# Fitting a helical minibinder to a MafI family immunity protein

The site on this MafI family immunity protein from Xanthomonadaceae posed a mixed chemical problem. Aromatic and leucine side chains lay between an acidic loop and a basic helix, so a binder had to cover greasy surface while meeting charges of both signs.

Target sequence: MSRELSFIDKCIRGQELPDGIDGAVQAWHDDASIEMELSEYIGLTEEEYSAWLLDSSVILSVITARTNGQTFDEYIKGAMALPLAARGQGLSENSPVVKWLRRTGRIK

Starting binder, 68 residues: QQNEEEAEERAAIIKFLRYLWLAIKAEINAFSGGDDDELFELVQMVKMAERLMKAAKILKKKVEQEQQ

This is the structural model for those sequences.
């Protein structure tokens, strides 16, 4: 049986809405036969998953980055270079996601 | 009978870990004004609960296959 599209892949294709992610998480929890990790099931890299755990709005940033052909790191670095008034949601210097990425050496 | 008890124990462990995962995630979501190190530890605890759930699911499946 072929592997199904991840939740993120479906969002990019317009087959799912990002706010449906809680349902995907619920499905993973409810089905004991799913042996893959939650991050793989949703379609997030480990860095994206850690950021998503810290701030659920990260899902929107991940979708945007992939639609633009960027890695999550590239997207965040580019967004952090913008003036404060032009920055996207959740990208302040005090954001837990930004602090996590700096702590893990992903951004400066 | 022993295999059935083991399968029931694994199912109970999975259920417990699901509730633990949800409780820790709720702590992360509600986290405010605290120590960043504490928040990051909660993230690691979520990931640990997931690893334990994965191990329990594999063992439960293995026990169920032996019963069939």
């Amino acid at each position: 049986m072929s592997r199904e599209l991840s939740f993120i892949d479906k969002c990019i294709r317009g087959q799912e809405l990002p706010d449906g992610i809680d349902g995907a998480v619920q499905a993973w929890h409810d089905d004991a036969s799913i042996e893959m990790e939650l991050s793989e099931y949703i379609g997030l890299t480990e860095e994206e998953y850690s950021a998503w755990l810290l701030d659920s709005s990260v899902i929107l940033s991940v979708i945007t980055a992939r639609t633009n052909g960027q890695t999550f790191d590239e997207y965040i670095k580019g967004a952090m270079a913008l003036p404060l008034a032009a920055r996207g949601q959740g990208l302040s210097e005090n954001s837990p996601v930004v602090k996590w990425l700096r702590r893990t050496g992903r951004i400066k | 009978q022993q295999n059935e008890e083991e399968a029931e124990e694994r199912a109970a462990i999975i259920k417990f870990l699901r509730y633990l995962w949800l409780a820790i995630k709720a702590e992360i979501n509600a986290f405010s004004g605290g120590d960043d190190d504490e928040l990051f530890e909660l993230v690691q605890m979520v990931k640990m609960a997931e690893r334990l759930m994965k191990a329990a699911k594999i063992l439960k499946k293995k026990v169920e296959q032996e019963q069939q």

All structures and verdicts on binding here are predictions of the interface, untested by experiment. Each step made substitutions in the parent, the best binder up to that point.

## Step 1: L39G

Binder L39, in the second helix, rested against target L54 and P96. With glycine there, the design was far less likely to bind, by the model. G39 only grazed L54, and the neighboring binder F40 lost target L54 and K99. Glycine probably both emptied a hydrophobic contact and loosened the helix.

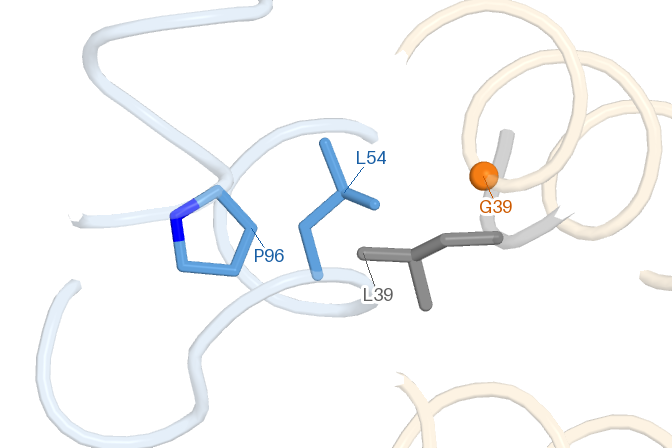
L39G near target L54 and P96, with the old side chain gray, the new residue orange and target residues blue. Throughout, dashed lines are the polar contacts of just the one model drawn; the description keeps to bonds found in a majority of the models.

## Step 2: I28L/E50F/K54A

Binder E50 hydrogen-bonded to target Y49 and lay against it, while binder I28 brushed target L53 and L54, and binder K54 skimmed target E35 and E37. The model rated binding much less likely and could not place the variant reliably. Phenylalanine cannot make that hydrogen bond, but any of the substitutions could have contributed.

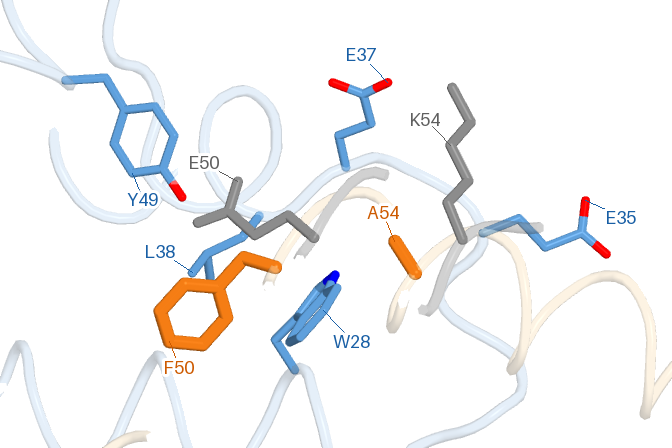
E50F and K54A among target W28, E35, E37 and Y49.

## Step 3: L39F/E50D/K57A

Besides L39 and E50, this step changed binder K57, which hydrogen-bonded to the backbone of target W28 and I34 and touched A32. Predicted chances of binding fell steeply, and no dependable pose emerged. Lost backbone bonds or crowding at position 39 were plausible causes, though neither was isolated.

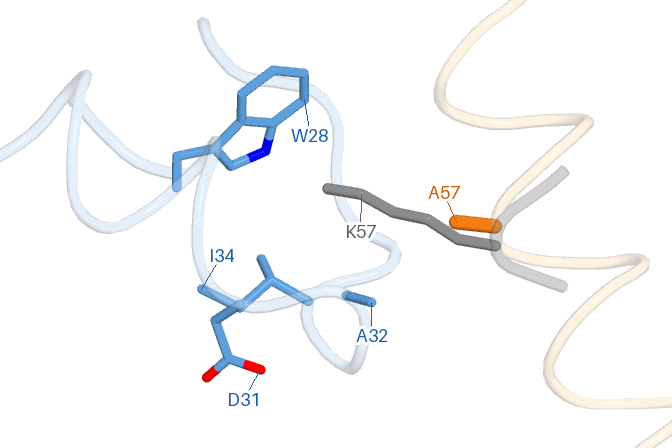
K57A, overlaid on the parent's pose, with target W28, D31, A32 and I34.

## Step 4: R18I/E50F/K54I

Binder R18, in the first helix, lay on target H29 and formed a salt bridge with D30. It was replaced along with the Y49 partner E50 and the lightly engaged K54. This variant was far less likely to bind in the model, which found no convincing placement. E50F, shared with step 2, was a suspect, although every substitution here traded charge for hydrophobic surface.

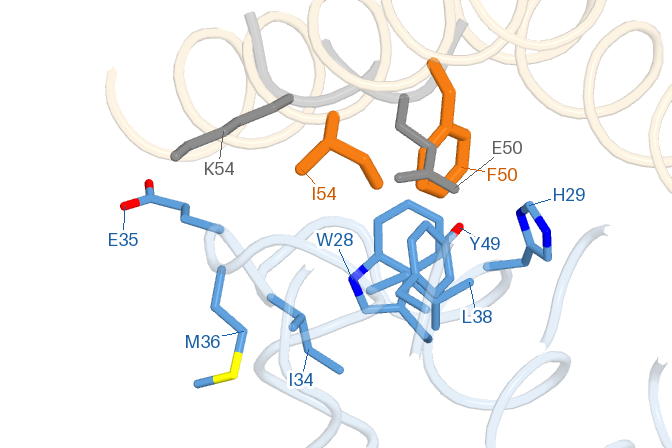
E50F and K54I, overlaid on the parent's pose, near target W28, E35 and Y49.

## Step 5: R18S

This time binder R18 alone was replaced, removing its reach to target H29 and D30. By the model, the design was more likely to bind, and it became the parent. S18 hydrogen-bonded to H29, while binder L22 settled on H29 and binder K25 on target W52. The smaller residue may have let the first helix seat better, outweighing the lost salt bridge.

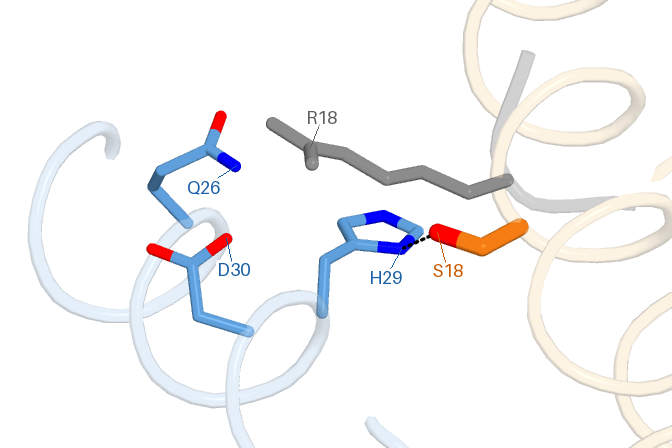
R18S beside target Q26, H29 and D30.

## Step 6: L22Q/F40E/E50Q

Binder L22 touched target H29, binder F40 nestled among target L54, K99, W100 and R103, and binder E50 held target Y49. Binding became much less likely, by the model, and the pose was uncertain. Putting a charge in place of the well-surrounded ring seemed the likeliest cause, though the substitutions were not separated.

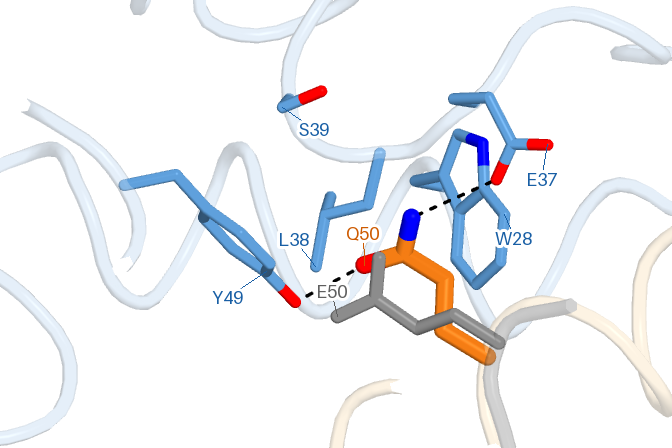
E50Q near target W28, E37, L38 and Y49.

## Step 7: Q2M/N29Q/E50D

Binder Q2 had no lasting contact, N29 just reached target S56, and E50 was bonded to target Y49. The model judged this variant more likely to bind, and all three substitutions were carried forward. D50 kept the Y49 bond, added one to the backbone of target L38 and touched target E37, while binder W21 also bonded to Y49. With M2 and Q29 making no steady contact, the shorter carboxylate was the probable source of the gain. E50D alone therefore hardly explained step 3.

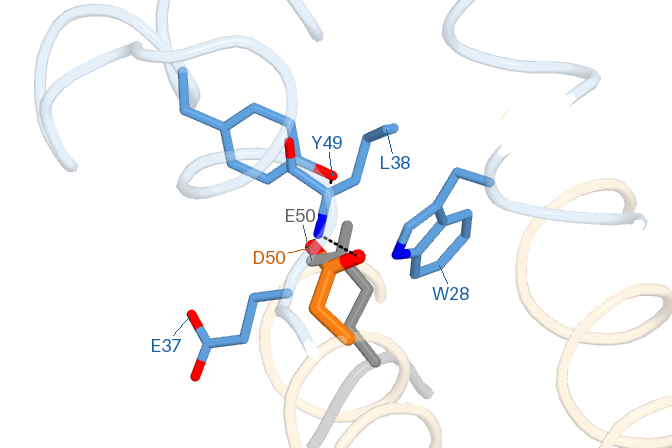
E50D with target W28, E37, L38 and Y49.

## Step 8: D37E/K54V/V63T

Binder D37 paired with target R103, and binder K54 now lay along target M36 and E37 and paired with E40. Binder V63 made no regular contact. The predicted likelihood of binding was about the same, so the parent stayed. The new glutamate preserved the R103 salt bridge, and V54 touched target W28 and E37, perhaps offsetting the lost charge pair.

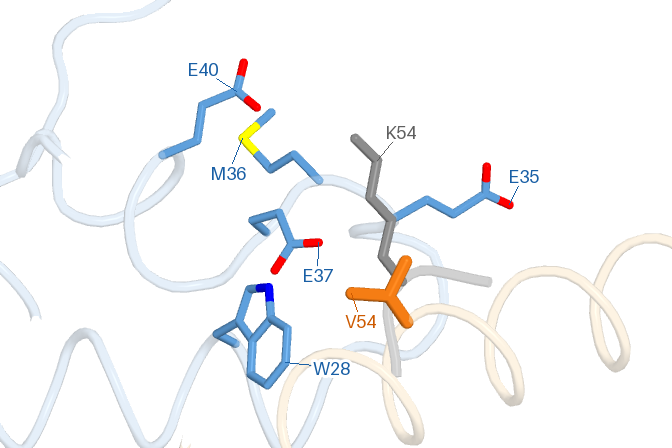
K54V among target W28, M36, E37 and E40.

## Step 9: F40E/M53S

Binder F40 sat in the target's L54, K99, W100 and R103 cluster, and binder M53 lay on target W28. The variant was much less likely to bind, by the model. S53 still touched W28, but the glutamate at 40 made only a salt bridge to R103. That charge pair apparently could not replace the ring's packing, though M53S may have shared the blame.

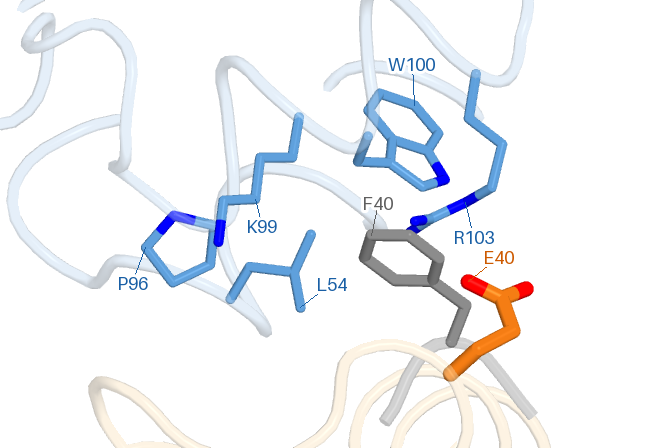
F40E facing target L54, K99, W100 and R103.

## Step 10: L22Y/K61R

Binder L22 leaned on target H29, and binder K61 formed a salt bridge with target E35. Binding was predicted to be more likely, making this the new parent. Y22 kept H29 and added a hydrogen bond to target Q26, while R61 reproduced the lysine's contacts. The new bond pointed to tyrosine as the contributor, without proving it.

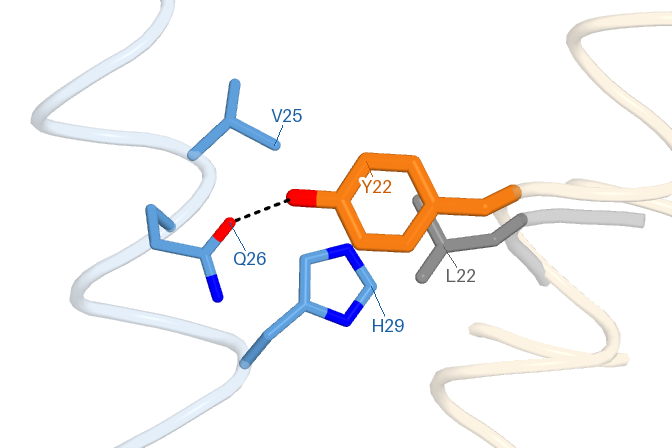
L22Y beside target V25, Q26 and H29.

## Step 11: S18E/I28T/D50T

Binder S18 bonded to target H29, binder I28 grazed target L53 and L54, and binder D50 engaged target E37 and Y49. The model's likelihood of binding dropped sharply. E18 bonded to target Q26 but came close to target D30, probably at an electrostatic cost. T50 kept the Y49 bond while trading E37 for target W28, and may also have hurt.

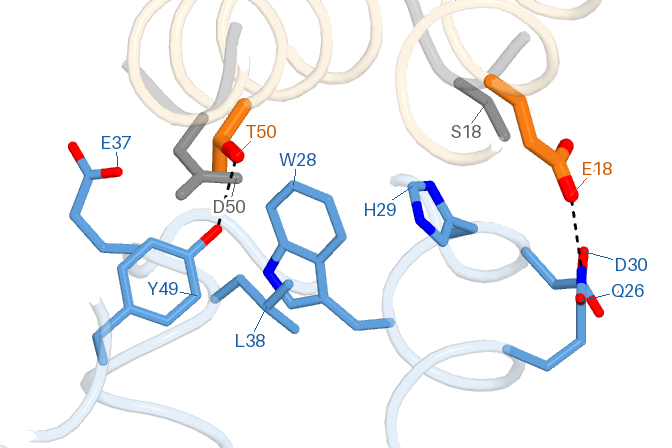
D50T and S18E with target Q26, H29, D30 and Y49.

## Step 12: G34V

Binder G34 lay in the loop between the helices, without steady target contact. Valine left the design about as likely to bind, by the model, and was not kept. It too stayed clear of the target.

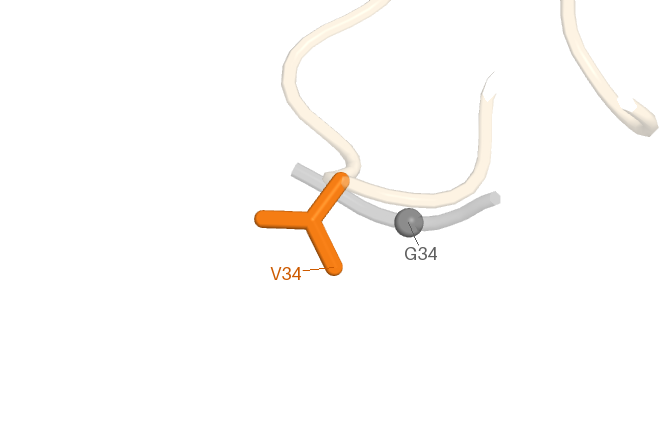
G34V, with no target residue near enough to draw.

## Step 13: F31G/K54V/Q67M

Binder F31 and Q67 had no persistent partners, whereas binder K54 engaged target M36, E37 and E40. The model saw no real change in the chance of binding, and the parent remained. G31 and M67 stayed out of the interface and V54 touched target W28, again suggesting that the E40 salt bridge was dispensable.

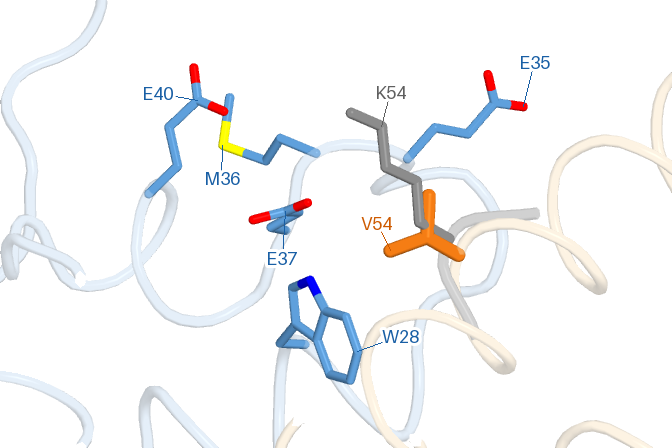
K54V near target W28, M36, E37 and E40.

## Step 14: Y22H/F40V/D50V

Binder Y22 held target Q26 and H29, F40 filled the cluster around target W100, and D50 bonded to target Y49. The result was far less likely to bind, by the model, and the pose shifted. H22 lost steady contact, V40 reached only target W100 and R103, and V50 lay on target W28 and L38 without the hydrogen bond. Weakening several anchors together probably let the binder slide.

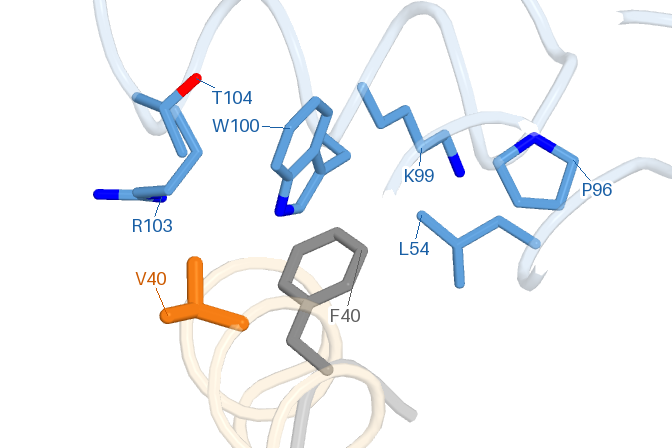
F40V with target L54, K99, W100 and R103.

## Step 15: F16E/K47H

Binder F16 had no steady partner, while binder K47 paired with target E46, lay on Y49 and hydrogen-bonded to S50. Binding was predicted to be about equally likely, and neither substitution was retained. H47 kept Y49 and S50, which may have mattered more than the lost salt bridge.

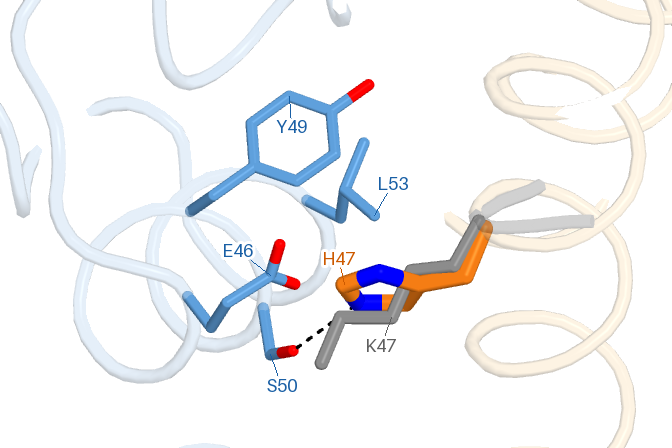
K47H beside target E46, Y49, S50 and L53.

## Step 16: V46I/K54V

Binder V46 touched target L53, and binder K54 ran along target M36 and E37 to E40. The modelled chance of binding scarcely moved, leaving the parent in place. I46 still met L53 and V54 met E37, so the extra bulk at 46 found no new partner.

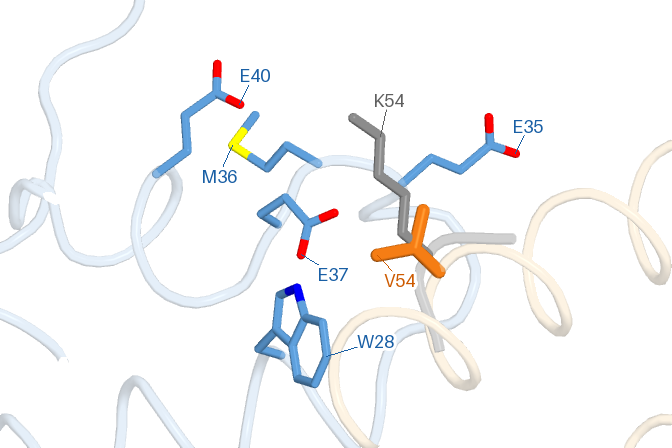
K54V with target W28, E35, E37 and E40.

## Step 17: K47H

Binder K47, the partner of target E46, Y49 and S50, was now changed alone. By the model, binding was essentially as likely as before, and the parent stood. H47 packed against E46 and Y49 and bonded to S50, supporting the idea that this salt bridge was optional.

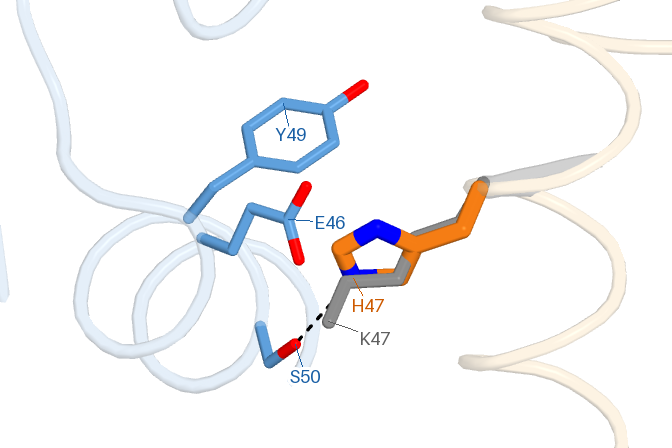
K47H near target E46, Y49 and S50.

## What the target asks of a binder

The best design came from step 10 and carried Q2M/R18S/L22Y/N29Q/E50D/K61R. By the model, it was far more likely to bind than the start, with a confidently predicted interface.

Final binder: QMNEEEAEERAAIIKFLSYLWYAIKAEIQAFSGGDDDELFELVQMVKMADRLMKAAKILKRKVEQEQQ

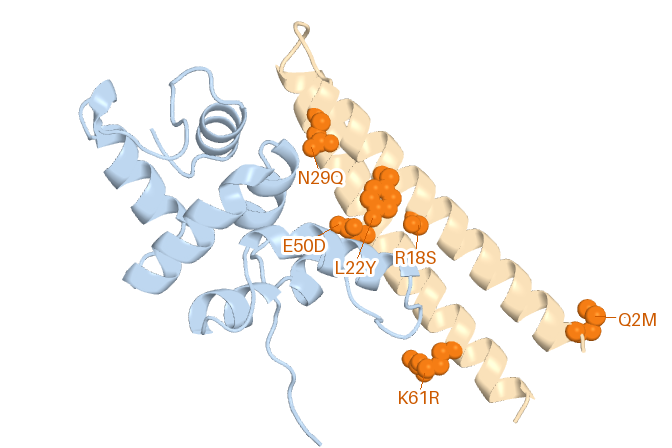
The final complex, with the target pale blue, the binder pale orange and side chains changed from the start as orange spheres.

On the binder's first helix, the predictions favored a small polar residue at 18 against target H29, and a tyrosine at 22 reaching target Q26. Binder W21, never varied, lay among target V25, W28, H29, L38 and W52.

On the second helix, they favored leucine at 39 and phenylalanine at 40 for the patch around target L54 and W100, and aspartate at 50 beside target Y49. Binder D36 and D37 met target K99 and R103, while binder K57 and R61 addressed the target's acidic loop through its backbone and E35, though none was tested alone. Binder positions 47 and 54 tolerated histidine and valine, respectively.

The predictions argued most directly against glycine at 39. From combined substitutions, they also argued against a small or acidic residue at 40, a hydrophobic one at 50, and an acid at 18 near target D30.